Side-chain swaps in an antibody Fv against a DUF1292 domain-containing protein

The target, a DUF1292 domain-containing protein from Bacillota: MKKIICKYEYDTEKAVIIKKSTAGAFGDADGYEETLYQTADGKYFIYVNGGTDSAYPKEDIKRIAKDKVEAWIQEHT

The starting antibody Fv: VH: QVQLVQSGAEVKKPGASVKVSCKAFGYTFTNNGIHWVRQAPGQGLEWVGWIVTRSGKDNYAQKFQGRVTMTRDTSISTAYMELSRLRSDDTAVYYCARLQLYGLSLAIWGQGTMVTVSS VL: DIQMTQSPSSVSASVGDRVTIACRASESILNNLNWYQQRPGKAPQLLIYAANRLESGVPSRFSGSGSGTDFTLTINSLQPEDFATYYCQQWYSGGLTFGGGTKLEIK

Backbone model:
Amino acid sequence: MKKIICKYEYDTEKAVIIKKSTAGAFGDADGYEETLYQTADGKYFIYVNGGTDSAYPKEDIKRIAKDKVEAWIQEHT
Amino acid sequence: QVQLVQSGAEVKKPGASVKVSCKAFGYTFTNNGIHWVRQAPGQGLEWVGWIVTRSGKDNYAQKFQGRVTMTRDTSISTAYMELSRLRSDDTAVYYCARLQLYGLSLAIWGQGTMVTVSS
Amino acid sequence: DIQMTQSPSSVSASVGDRVTIACRASESILNNLNWYQQRPGKAPQLLIYAANRLESGVPSRFSGSGSGTDFTLTINSLQPEDFATYYCQQWYSGGLTFGGGTKLEIK
């Protein structure tokens, strides 16, 4: 998945996966995943995707500042 | 030079508590989380938990939930791990280590603190 | 939590030998695996992160490979200082976990 935010392209196929988090079972309508990525130049983003009744009914990319990454990991461990 | 310096060895009786300190030097303490890892004599490495130094929020391995408390004092760049209701199988070297976000790896380690629990 | 299984638990080798150490994850962790060296009486030291990237200052005789569930640490042309215990580690999903370790002894 690719998304341009503030003239910067975030691409799940080019970035490195750092940490994966899942909620609910695979295939559940309320299940979803969140995956922390790092880009080649050290930026971070979250890929989200889930079922139609989940917090993320459509796949998306959300930026995350480096100083928020450890808080995100703490909440998703 | 970046380093983590830990408090000295401790000898405790079963049922007691121990508090180990880990002081950071040479970097901004609140920029990196601190992990705690222990190693019983002749055994492998076991993750105890970690603390986000900026916020003070913690996560513990399930095995230690309810017995361990991790704190920090940002004014003196020091992290703490307290383990309560000690038993003989808590005898180990306790390390602090600084989180490196690359690969979620532990690049900087303290020298270790031997905690001996004996009756 | 993801279980990490190392093999062998110990290996005897001579200076100049090539040694291979394996680590297997109970589920895919992609490339999110780190390797540590621990000399007797010392803290662990990071050797390799993200499966195959050498930490700064690590000699090029160390290499890592693998992805998914199966990973390998290779030491080419063993030196006297390489006799130590080696651990793999992941924190891709769930809690942080280490492998059981591989002790490398002089023959």

The site combines a target helix, which presents Lys66, Val69, Glu70, Ile73 and Gln74, with strands carrying Ile18, Lys19, Lys20, Gln38 and Tyr44. Initially, heavy-chain CDR-H2 lies against the helix, CDR-H3 spans helix and strands, and the light chain mainly meets target residues 17 to 20. Numbering is sequential along each chain. All structures and binding outcomes come from prediction, not measurement.

There is reason to expect that light-chain Asn32Phe with Trp91Phe makes binding much weaker. In the starting design, Asn32 hydrogen-bonds to the backbone of target Ile17, while Trp91 rests against target Ile73 and bonds through its backbone to target Lys19. The variant cannot be placed reliably, so the cause could be the loss of a polar group, the smaller ring or both.

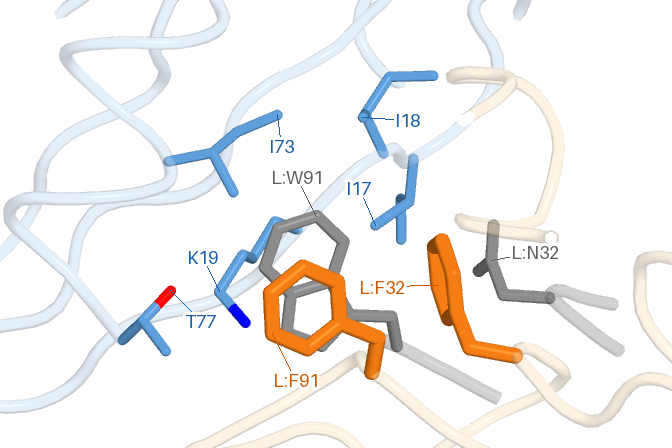
Light-chain Trp91Phe and Asn32Phe are shown near target Ile17, Lys19 and Ile73, with old side chains gray, new ones orange and target residues blue. Dashes in these pictures mark polar contacts in a single prediction; the discussion ignores those that don't recur across predictions.

Introducing heavy-chain Val52Thr and light-chain Trp91Tyr into the starting design sharply lowers its predicted affinity. Val52 lies against target Glu70 and Gln74, close to the Ile73 that light-chain Trp91 covers. Both swaps put hydroxyl groups into packing positions, which may be costly, but no dependable structure emerges to show this.

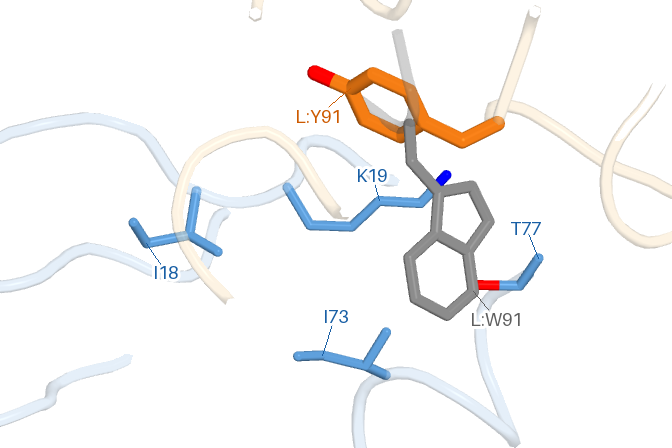
Light-chain Trp91Tyr is shown with target Ile18, Lys19, Ile73 and Thr77.

Following heavy-chain Leu101Ile and Tyr102Asn, modelled binding is greatly reduced. Leu101 sits among target Tyr44, Lys66 and Val69, and Tyr102 meets target Gln38. Isoleucine branches nearer the backbone and asparagine is small and polar, so either might spoil the fit, although the new arrangement is uncertain. The starting sequence remains the working design.

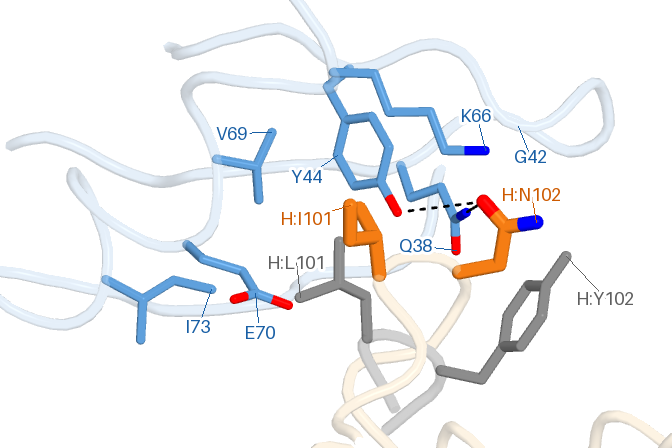
Heavy-chain Leu101Ile and Tyr102Asn appear beside target Gln38, Tyr44, Lys66 and Val69.

Calculations indicate that heavy-chain Tyr102Ile with light-chain Ser93Arg favors complex formation. Position 102 leaves target Gln38 for Val16 and Ile18, a nonpolar patch suited to isoleucine. Ser93 only grazes target Lys19 and Lys20, and Arg93 only grazes target Thr77. Elsewhere, heavy-chain Arg54 and Leu101 gain contact with target Asp67 and Ile18, respectively, while heavy-chain Trp50, Val52 and Leu104 lose some packing. This comparison cannot divide the credit, and both swaps enter the working design.

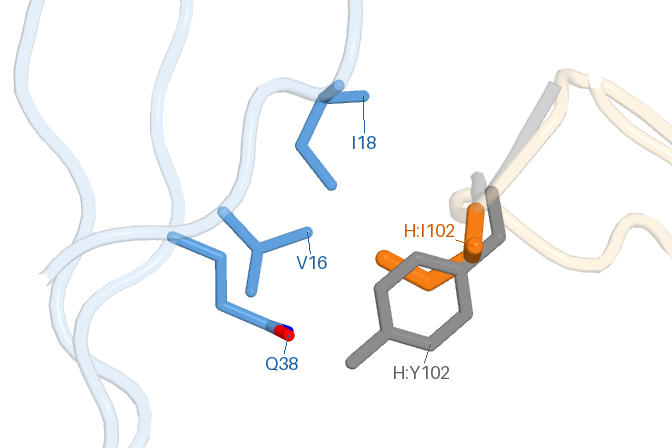
Heavy-chain Tyr102Ile is shown with target Val16, Ile18 and Gln38, the old binder laid onto the new pose.

If the working design is given heavy-chain Leu101Lys and Leu104Tyr, it will likely bind far worse. Leu101 now contacts target Ile18, Tyr44 and Val69, and Leu104 contacts target Lys19 and Ile73. The variant has no trustworthy placement, but a charge and a bulkier ring plausibly fit this largely nonpolar surface poorly.

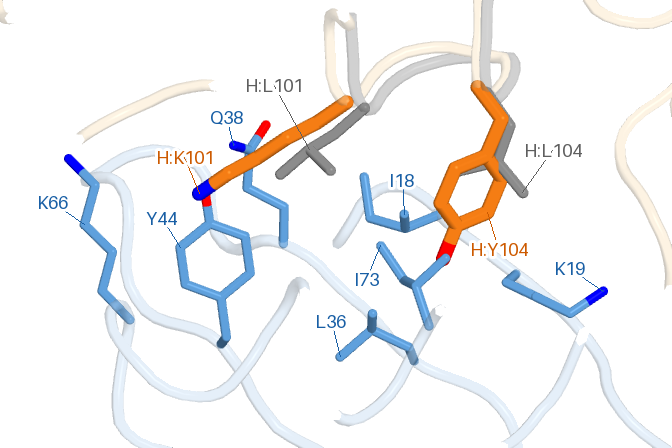
Heavy-chain Leu101Lys and Leu104Tyr are laid onto the earlier pose, near target Ile18, Lys19, Tyr44 and Ile73.

Predicted affinity for the light-chain Gly94Ala variant goes down steeply. In the working design, Gly94 shares a backbone-to-backbone hydrogen bond with target Thr77. With alanine the complex is poorly defined, perhaps because the loop needs glycine's backbone freedom or lacks room for a methyl group.

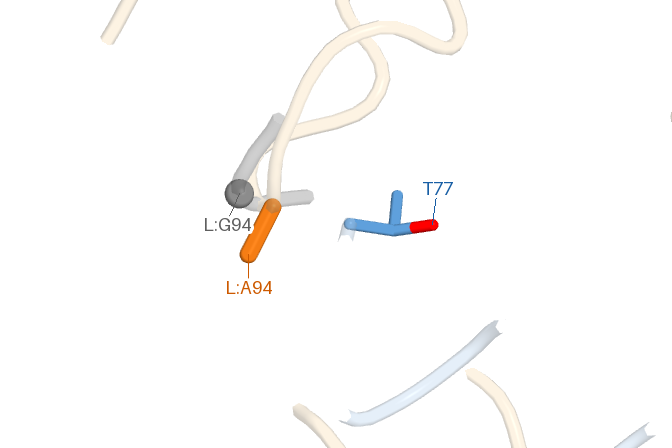
Light-chain Gly94Ala is shown beside target Thr77.

There is reason to expect that heavy-chain Arg54Tyr makes binding stronger. Arginine rests against target Asp67, whereas tyrosine keeps that contact and adds a hydrogen bond to it. Although arginine offers the opposite charge, the more rigid ring may hold a bonding group in a better position. The working design takes up Tyr54.

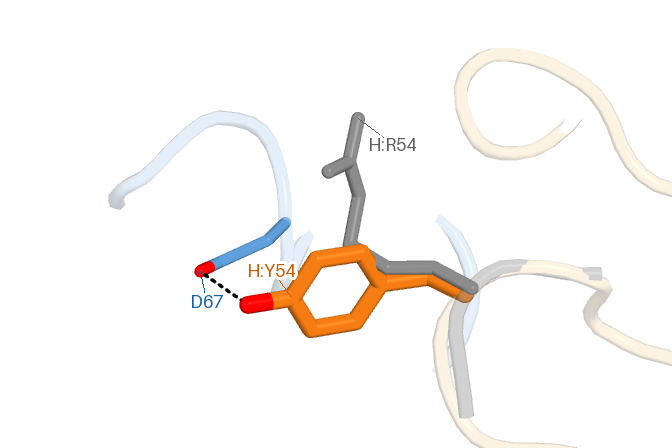
Heavy-chain Arg54Tyr is shown beside target Asp67.

Introducing heavy-chain Asp58Thr and light-chain Arg93Asp lowers computed affinity. The backbone hydrogen bond to target Gln74 passes from heavy-chain position 58 to Lys57, and Asp93 only skims target Lys19, His76 and Thr77. Heavy-chain Ile102 gains target Gln38, while heavy-chain Leu104 loses target Ile73. Reversing the charge near the target's C-terminus may be unfavorable, but neither swap is tested alone.

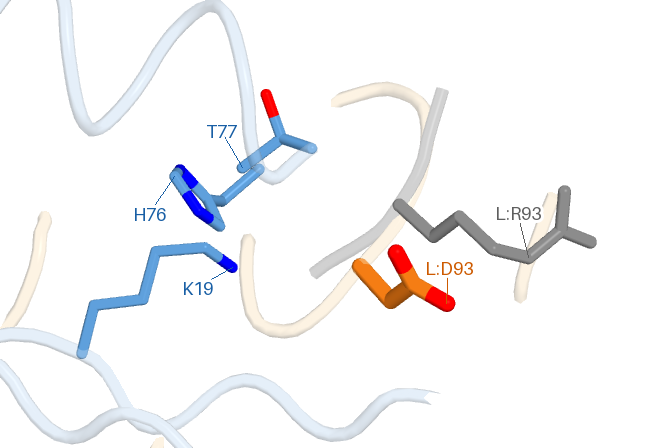
Light-chain Arg93Asp appears with target Lys19, His76 and Thr77.

Following heavy-chain Tyr54His and light-chain Trp91Val, predicted binding is much reduced. Histidine preserves both the packing and the hydrogen bond at target Asp67. Val91 makes a backbone bond to target Lys19 but leaves target Ile73, which heavy-chain Trp50 now touches. Loss of the large light-chain ring is the likelier cause, though histidine may contribute.

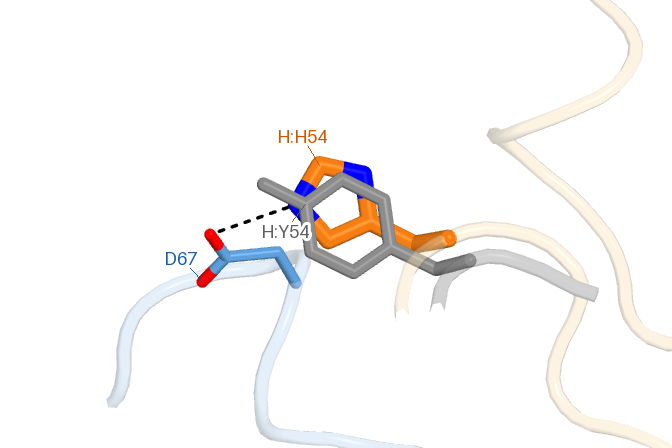
Heavy-chain Tyr54His is drawn next to target Asp67.

Calculations indicate that heavy-chain Asp58Ala favors complex formation. Alanine hardly reaches target Gln74, and the backbone bond made by Asp58 again passes to heavy-chain Lys57. The same exchange occurs in the Thr58 variant, so contacts alone do not explain the gain. Removing a negative charge near an acidic helix may help. Ala58 joins the working design.

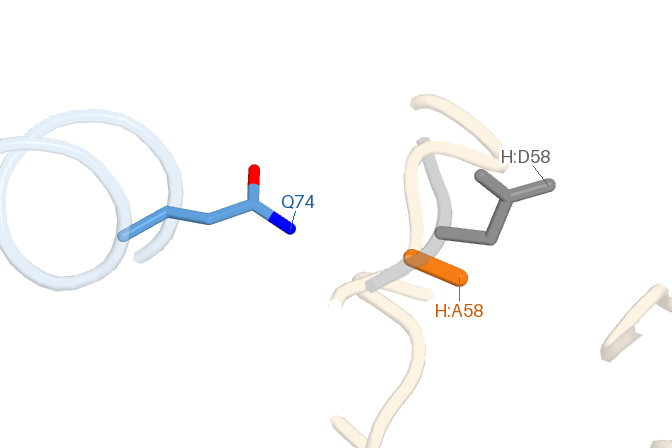
Heavy-chain Asp58Ala is shown beside target Gln74.

If the working design is given heavy-chain Tyr54Arg, it will likely bind much worse. The restored arginine only brushes target Asp67, without tyrosine's packing or hydrogen bond, and heavy-chain Ile102 loses target Ile18. This suggests that fit matters more here than complementary charge.

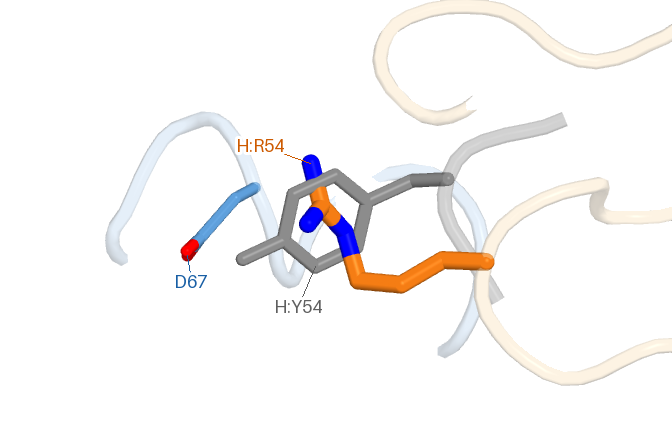
Heavy-chain Tyr54Arg appears beside target Asp67.

Predicted affinity for the variant pairing heavy-chain Tyr54Arg with light-chain Arg93Ser goes down sharply. Here Arg54 does lie against target Asp67 and bonds to its backbone, while position 93 trades a faint contact with target Thr77 for one with Lys19. Among other shifts, heavy-chain Ile102 moves from target Val16 to Gln38. Simply reaching Asp67 is apparently not enough.

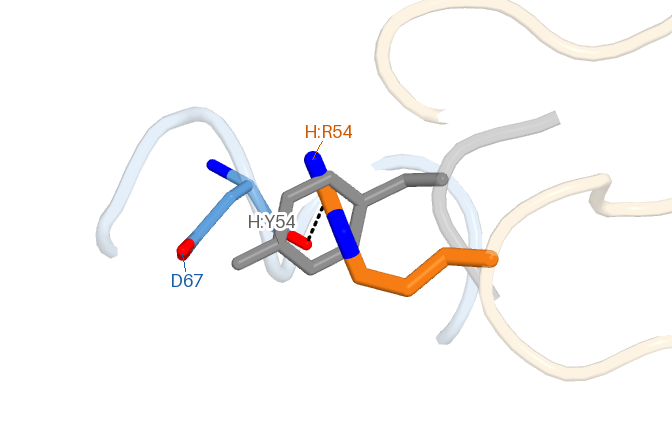
Heavy-chain Tyr54Arg is drawn with target Asp67.

There is reason to expect that light-chain Asn32Phe alone makes binding neither appreciably stronger nor weaker. Asn32 has no stable target contact in the working design. Phenylalanine reaches target Ile18 and Lys19, but heavy-chain Ile102 loses target Val16 and Ile18, so the effects may cancel. The swap is not kept. Its tolerance points to light-chain Trp91Phe as the liability in the first variant, although the backgrounds differ.

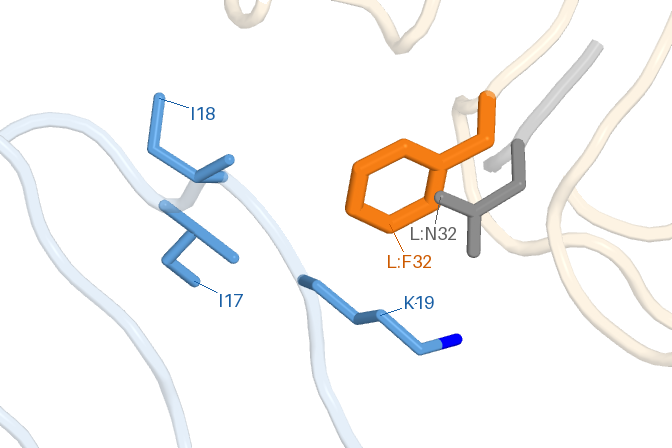
Light-chain Asn32Phe is shown with target Ile17, Ile18 and Lys19.

Introducing light-chain Leu30Asp keeps predicted affinity about level. Leucine lies against target Lys20, which aspartate scarcely touches. Attraction between opposite charges may offset the lost packing, or this contact may matter little. The working design retains Leu30.

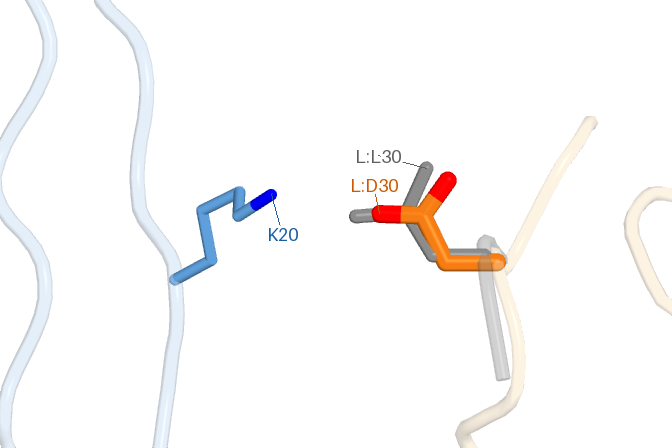
Light-chain Leu30Asp is shown beside target Lys20.

Following light-chain Arg93Tyr, computed binding is strongly reduced. Tyrosine replaces a glancing contact at target Thr77 with a hydrogen bond to target Thr22, and some contacts form elsewhere. However, heavy-chain Tyr54 loses its hold on target Asp67, and heavy-chain Leu101 loses target Ile18. The local gain may come at the price of shifting the whole Fv.

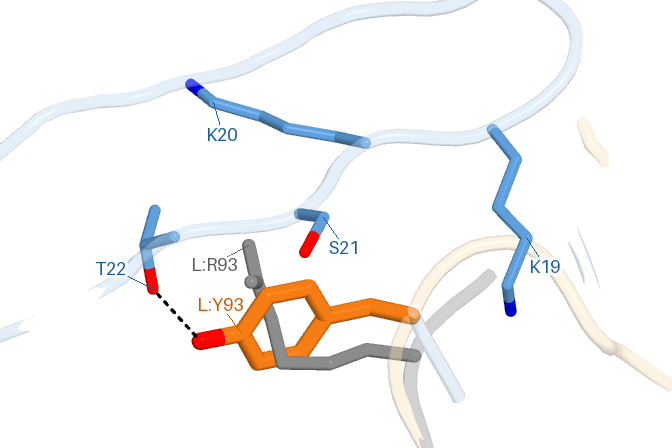
Light-chain Arg93Tyr is shown with target Lys19 through Thr22, the old binder laid onto the new pose.

Calculations indicate that heavy-chain Leu99Lys strongly disfavors complex formation. Leu99 sits against target Glu70, and the lysine variant yields no reliable complex. A nearby acid does not guarantee a salt bridge, and this position probably needs nonpolar packing instead.

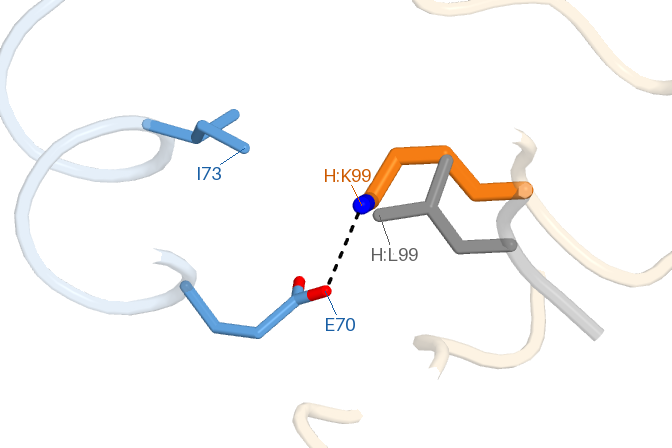
Heavy-chain Leu99Lys appears with target Glu70 and Ile73.

If the working design is given light-chain Arg93Ser alone, it will likely bind far worse. Serine grazes target Lys19 instead of Thr77. As with Tyr93, some packing is gained elsewhere, but heavy-chain Tyr54 parts from target Asp67 and heavy-chain Leu101 from target Ile18. Arg93 may therefore help orient the Fv, though its own faint contact does not explain how.

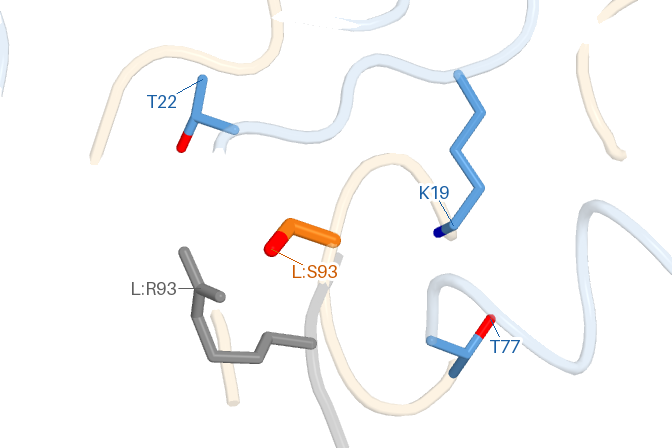
Light-chain Arg93Ser is shown with target Lys19, Thr22 and Thr77.

The best design overall carries heavy-chain Arg54Tyr, Asp58Ala and Tyr102Ile with light-chain Ser93Arg. It is predicted to bind far better than the start, with a confidently modelled interface.

Its sequence: VH: QVQLVQSGAEVKKPGASVKVSCKAFGYTFTNNGIHWVRQAPGQGLEWVGWIVTYSGKANYAQKFQGRVTMTRDTSISTAYMELSRLRSDDTAVYYCARLQLIGLSLAIWGQGTMVTVSS VL: DIQMTQSPSSVSASVGDRVTIACRASESILNNLNWYQQRPGKAPQLLIYAANRLESGVPSRFSGSGSGTDFTLTINSLQPEDFATYYCQQWYRGGLTFGGGTKLEIK

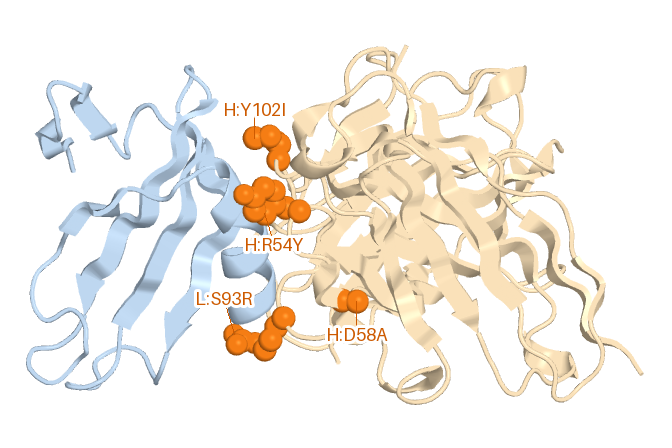
The whole final complex shows the target in pale blue, the binder in pale orange and side chains that differ from the start as orange spheres.

Along the target helix, the predictions favor heavy-chain tyrosine at 54 to pack and hydrogen-bond with target Asp67, and small, neutral alanine at 58. Heavy-chain Trp50 and Val52 cover target Glu70 and Gln74, supported by hydrogen bonds from heavy-chain Gly33, Lys57 and Asn59. Across helix and strands, they favor an aliphatic CDR-H3, with leucines at 99, 101 and 104 and isoleucine at 102, although only position 99 is tested alone.

In the light chain, the predictions favor arginine at 93, glycine at 94 and, judging from paired swaps, tryptophan at 91 against target Ile73. Light-chain positions 30 and 32 appear more forgiving. The predictions argue against lysine in the nonpolar CDR-H3 positions, smaller side chains at light-chain 91, and new local contacts that come with heavy-chain Tyr54 leaving target Asp67.